Designing a minibinder against a UvrD-like helicase domain

The target is the UvrD-like helicase C-terminal domain-containing protein from Cellulomonas sp. Leaf395.

Target sequence: MRILDVPYERAIGEADDMVDTLLEEGWLPGQIALLATGSRHQLQVELVDGAGHDGYWDGFFAGEEVFWAHVLGFKGLERTVVILAVNGFREIERARTLLYTGLSRARVLLVVVGPRAEIERIGGDGVRKRLERAQVV

Starting binder sequence: SAELERRFDELLARLLSLDDEYEAIFDEYEALPDEDSPEAKALRAQLREIKARMEVLFKQMDAVWEEMDAQ

All structures and changes in binding described here come from computation, not measurement.

Round 1. Problem: What does F8L/L15W, in the binder's first helix, do to binding? Solution: Predicted affinity falls sharply. In the parent sequence, F8 rests against target S104 and L15 against target T97. The variant has no reliable bound structure, so its contacts cannot show whether the lost ring or the added bulk is responsible.

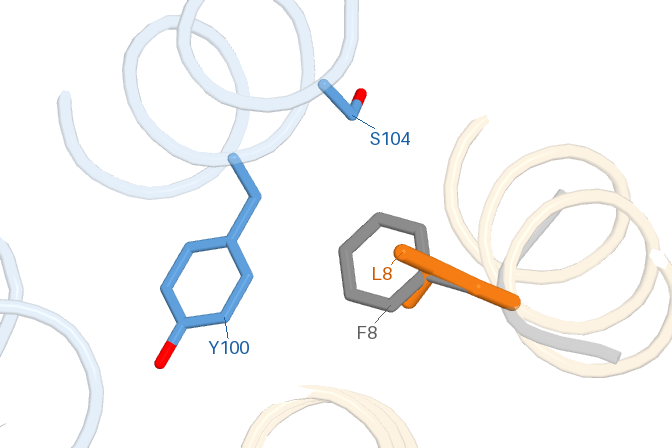
F8L near target Y100 and S104, overlaid on the parent's pose, with the old side chain gray, the new one orange and target residues blue. Each close-up shows one of several predicted models, with close polar atoms joined by dashes; the text goes by what most predictions agree on, which may be fewer bonds.

Round 2. Problem: How does L16E/F58Q, a polar substitution in each helix, fare? Solution: It is predicted to impair binding severely. Binder L16 normally touches target K75, while F58 lies across target R96, T97 and Y100. Losing this nonpolar surface may explain why no convincing complex emerges, though neither mutation is tested alone.

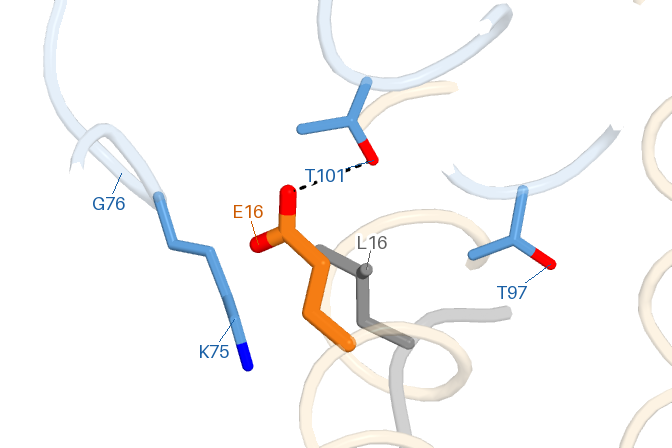
L16E with target K75, G76, T97 and T101.

Round 3. Problem: What about L15F alone, which puts an aromatic ring on the first helix? Solution: The variant is far less likely to bind, by the model, and its placement is uncertain. Phenylalanine is hydrophobic like leucine, so the spot beside target T97 is probably sensitive to size or shape.

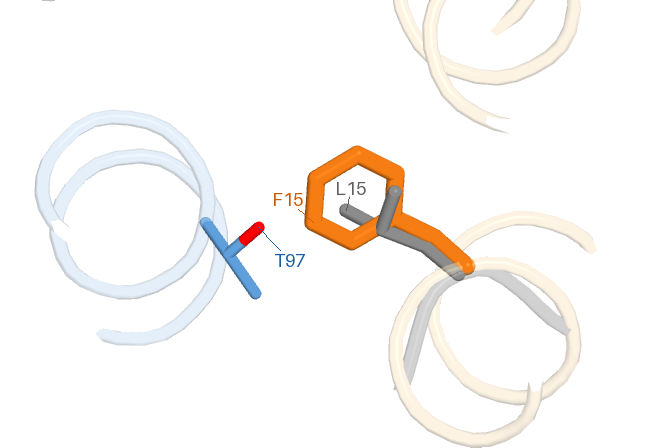
L15F beside target T97, overlaid on the parent's pose.

Round 4. Problem: What follows from E23D/W65Q, which shortens a first-helix acid and makes a second-helix aromatic position polar? Solution: Predicted affinity decreases greatly, and no dependable pose remains. The parent's E23 forms a salt bridge with target R94, despite sitting near the like-charged E91. Its W65 nestles against target Y100, L103, G126 and R130, a broad patch that glutamine probably cannot cover. Either mutation could contribute.

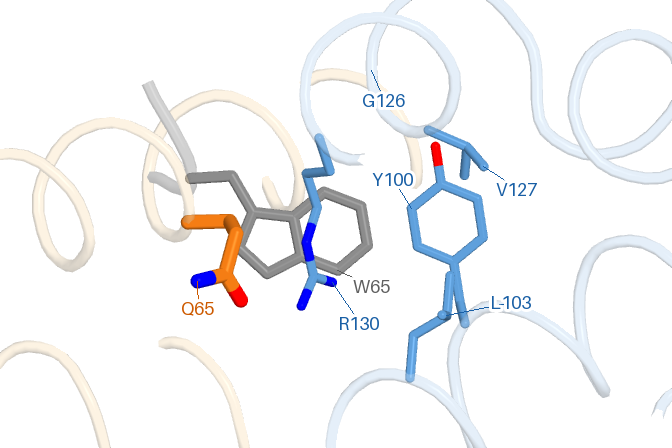
W65Q among target Y100, L103, G126, V127 and R130.

Round 5. Problem: How does L16I/M61I, an isoleucine in each helix, compare? Solution: Predicted affinity falls. The new side chains still meet target K75 and Y100, respectively, but binder D9 loses its salt bridge to target R105, and binder L12 loses touch with target T101. Branching close to the backbone may shift how the helices sit.

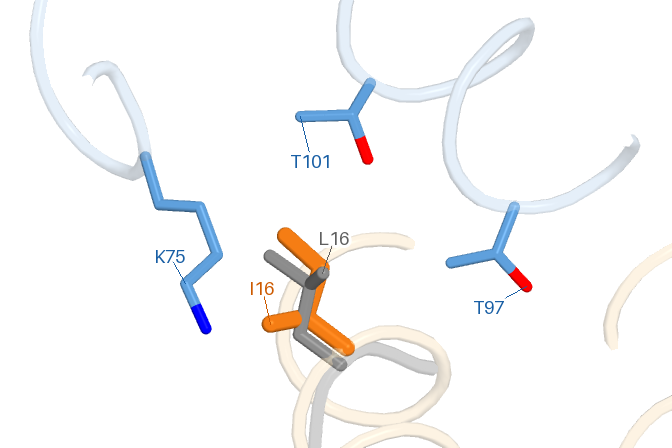
L16I with target K75, T97 and T101.

Round 6. Problem: What is the effect of M54I/E66S, both in the second helix? Solution: The pair is predicted to impair binding heavily. The parent's M54 only grazes target T97, whereas its E66 pairs with target K129. Serine cannot supply that charge, but without a trustworthy structure the isoleucine remains a suspect too.

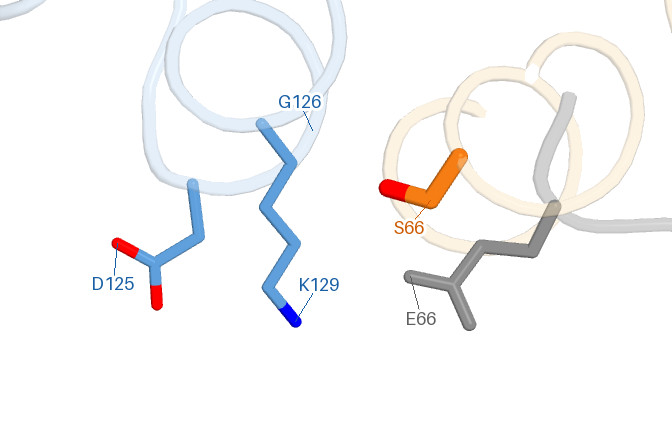
E66S near target D125, G126 and K129.

Round 7. Problem: And L15S/E66Y, which shrinks one side chain and enlarges another? Solution: Predicted affinity falls steeply, with no settled binding mode. Serine offers target T97 less nonpolar surface, and tyrosine cannot form a salt bridge with target K129; either loss may matter. The starting design remains the parent sequence.

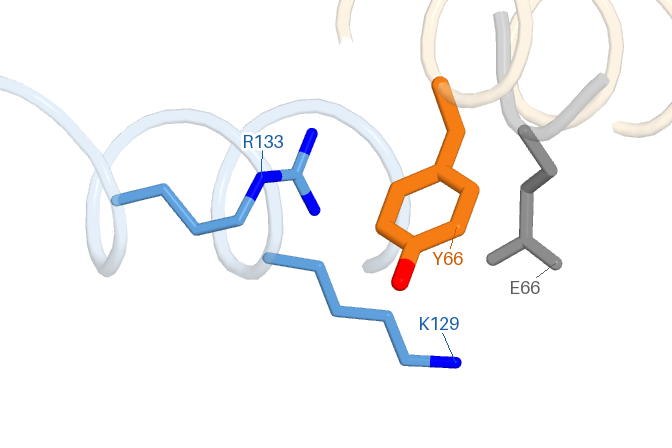
E66Y near target K129 and R133.

Round 8. Problem: What happens when L12R/M54K adds a positive charge to each helix? Solution: Predicted affinity rises, and this becomes the parent sequence. Binder K54 makes a salt bridge with target E93 and a hydrogen bond to its backbone. Binder R12 keeps target T101, but gives up Y100 and approaches the positively charged R105.

The first helix also trades contacts. Its Y22 gains target E93, and L16 replaces L15 against target T97. Binder D19 exchanges its salt bridge to target R94 and its packing against T97 for a hydrogen bond to T97. The lysine's chemistry looks the more favorable, but this round does not separate the mutations.

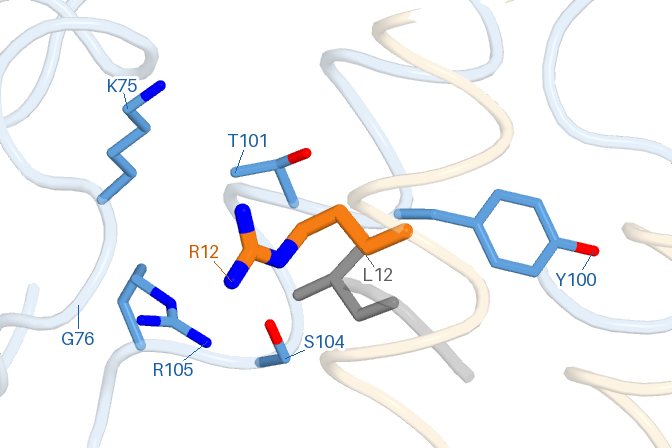
L12R with target Y100, T101, S104 and R105.

Round 9. Problem: How does this parent sequence respond to L16Y in the first helix? Solution: Predicted affinity decreases, so leucine stays. Tyrosine keeps the contact with target T97, adds K75 and hydrogen-bonds to T101. These apparent gains do not explain the result.

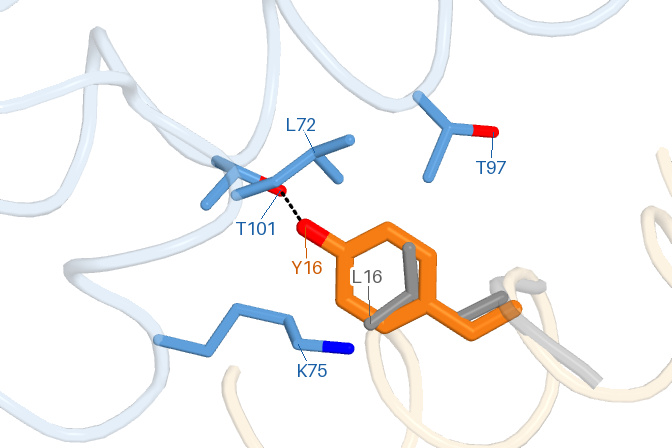
L16Y with target L72, K75, T97 and T101.

Round 10. Problem: What comes of R12L/L32A, which restores a first-helix leucine and trims a loop residue? Solution: It is predicted to improve binding, and both mutations are carried forward. Binder L12 again lies against target Y100 as well as T101, and the like-charge encounter with target R105 is gone. Position 32 has no lasting contact with the target before or after, so the reversion is the likelier cause, although it is not isolated.

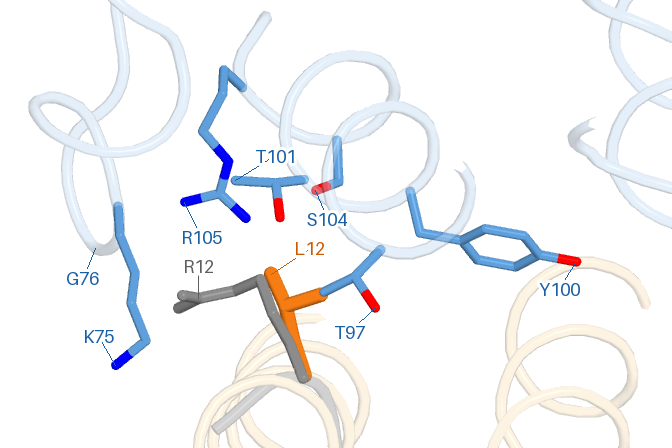
R12L with target Y100, T101, S104 and R105.

Round 11. Problem: What does D69I, near the end of the second helix, do? Solution: Predicted affinity falls a long way. Isoleucine still touches target R130 and R133, but the aspartate's salt bridges to them disappear. These arginines appear to need an opposite charge, for which nonpolar contact is a poor substitute.

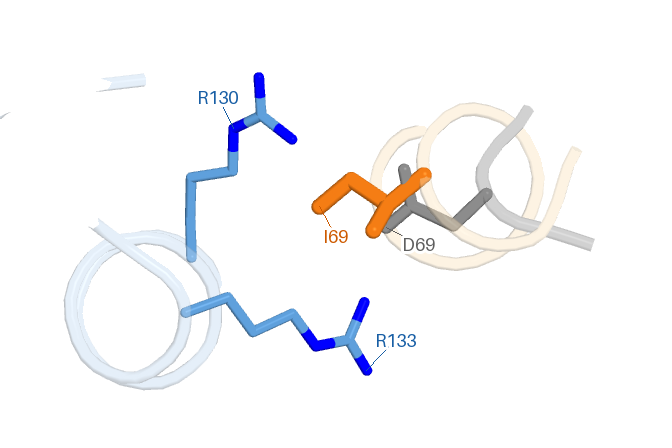
D69I beside target R130 and R133.

Round 12. Problem: How does the second helix take F58L/D62L? Solution: By the model, this variant is much less likely to bind, and it cannot be placed with confidence. It removes the ring spanning target R96, T97 and Y100, along with binder D62's hydrogen bond to Y100. A weaker hold around that tyrosine is a plausible cause.

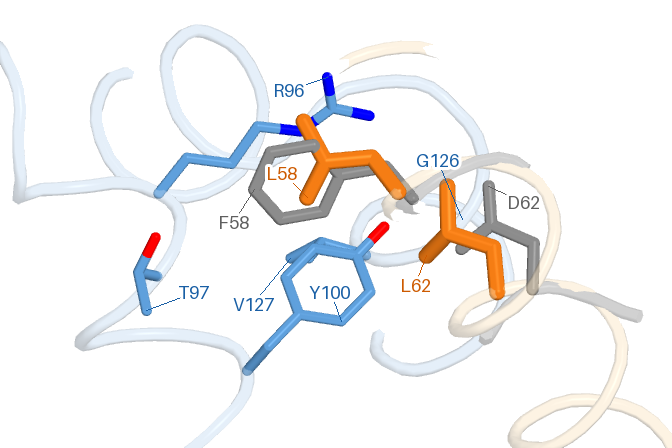
F58L/D62L overlaid on the parent's pose, with target R96, T97, Y100, G126 and V127.

Round 13. Problem: What if L12N/W65Q places an amide side chain on each helix? Solution: Predicted affinity decreases drastically, leaving no credible complex. In the parent sequence, L12 covers target Y100 and T101, and W65 covers target Y100, L103, V127 and R130. Smaller polar groups probably bury this surface poorly, in keeping with round 4.

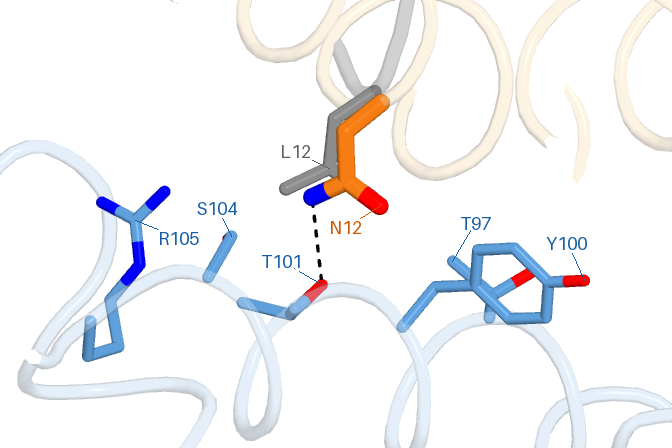
L12N with target T97, Y100, T101, S104 and R105.

Round 14. Problem: Where does E55D/W65D, a pair of second-helix aspartates, lead? Solution: It is predicted to impair binding greatly, and the pose is unresolved. Shortening binder E55 may strain its salt bridge to target R96, while D65 would bring a charge to the nonpolar target residues L103 and V127. Each replacement of W65 has fared badly, though always alongside another mutation.

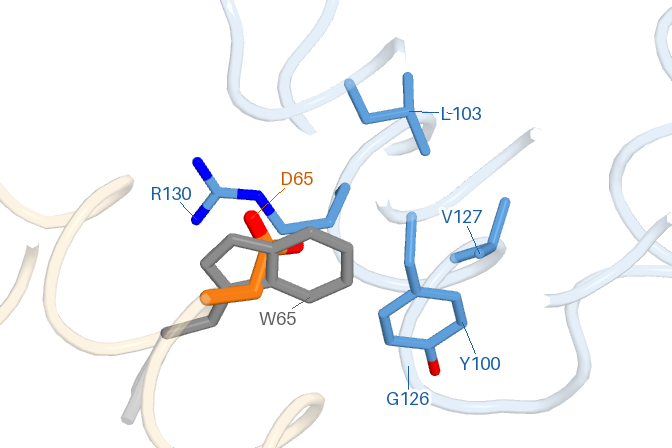
W65D overlaid on the parent's pose, among target Y100, L103, G126, V127 and R130.

Round 15. Problem: How does L16M/K54A, with one mutation in each helix, compare with the parent sequence? Solution: Predicted affinity falls markedly. Alanine loses the lysine's hydrogen bond to the backbone of target E93, and methionine keeps target K75 but not T97. Binder L15 and D19 return to their starting contacts, and binder D9 parts from target R105. This reversal suggests that K54 supports the arrangement seen in round 8, although L16M may share the blame.

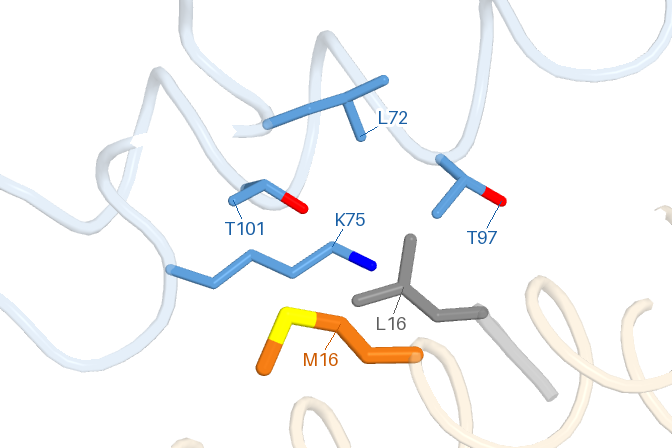
L16M with target L72, K75, T97 and T101.

Round 16. Problem: What does Y22E, an acid in place of a first-helix ring, do? Solution: The model makes it far less likely to bind. Tyrosine leans against target E93, whereas glutamate scarcely reaches it. Lost packing and repulsion between the acids are both reasonable explanations.

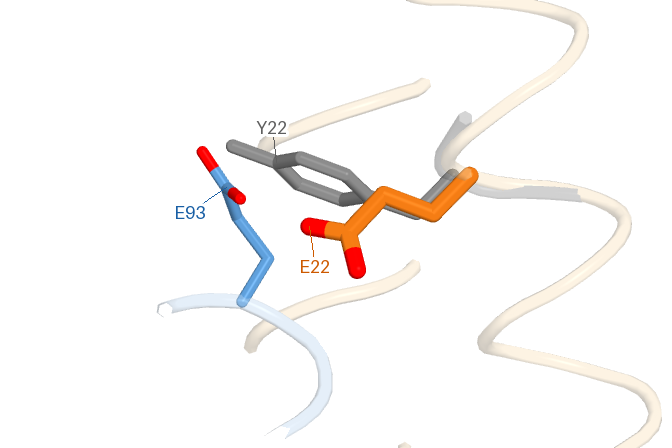
Y22E beside target E93.

Round 17. Problem: What results from E23S/F58L, a smaller side chain in each helix? Solution: Predicted affinity decreases sharply. Serine gives up the salt bridge to target R94, and leucine retains target R96 but loses T97 and Y100. Binder D62 takes over from E55 in pairing with target R96, and binder W65 gains a hydrogen bond to the backbone of target G126, but these adjustments apparently cannot compensate.

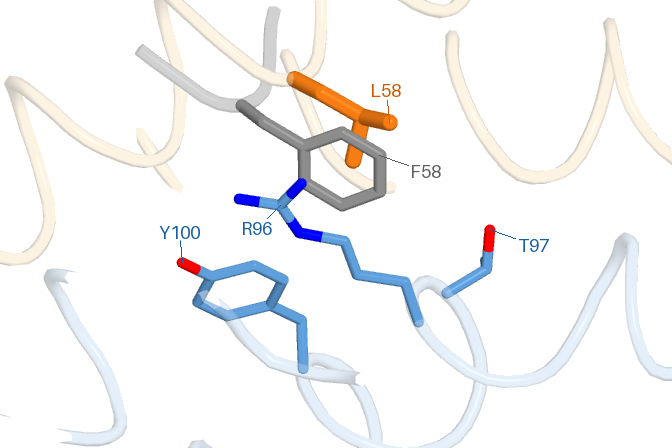
F58L with target R96, T97 and Y100.

Round 18. Problem: What does L16Y do now that the parent sequence carries L12 and A32? Solution: Predicted affinity increases, and the mutation is kept. Tyrosine preserves leucine's contacts with target K75 and T97, extends to L72 and hydrogen-bonds to T101. The same mutation lowers predicted affinity in round 9, where the binder has R12 and L32 and the L72 contact is absent. Position 12 is one helical turn away and also touches target T101, so it may govern how well the ring settles.

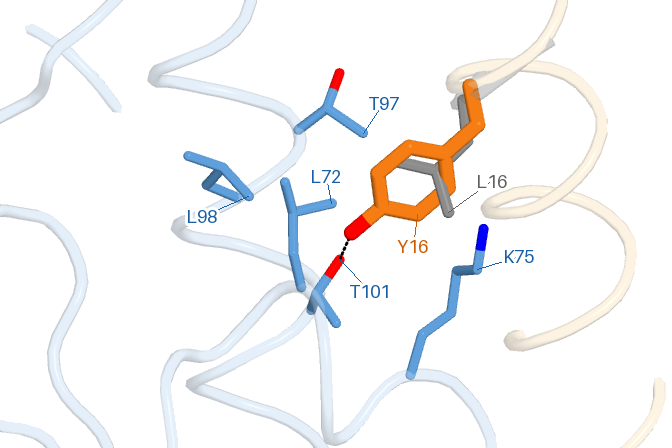
L16Y with target L72, K75, T97, L98 and T101.

The best design overall is that of round 18. It differs from the start by L16Y/L32A/M54K and has much higher predicted affinity.

Final binder sequence: SAELERRFDELLARLYSLDDEYEAIFDEYEAAPDEDSPEAKALRAQLREIKARKEVLFKQMDAVWEEMDAQ

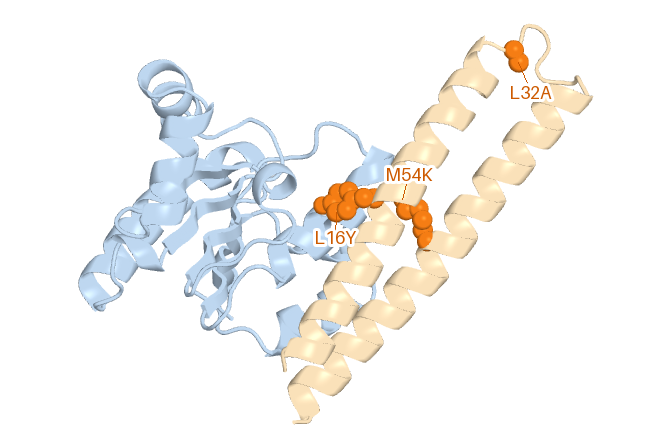
The final complex, with the target pale blue, the binder pale orange and the L16Y/L32A/M54K side chains as orange spheres.

The predictions favor a hydrophobic center over the target helix bearing T97, Y100 and T101. Binder L12, F58, M61 and W65 surround target Y100, with large aromatics apparently preferred at 58 and 65, while binder D62 supplies a hydrogen bond. Tyrosine at binder position 16 adds reach and a hydrogen bond to target T101, a benefit seen only alongside L12 and A32.

Around this center, the model favors binder K54 and the Y22 ring at target E93, and an acid at 69 for target R130 and R133. Further binder acids meet target arginines: D9 pairs with R105, D20 and E23 with R94, and E55 with R96. The predictions argue against shrinking the central hydrophobic residues or making them polar, and against placing like charges beside target E93 or R105. On the starting design, they also disfavor an aromatic ring at binder position 15.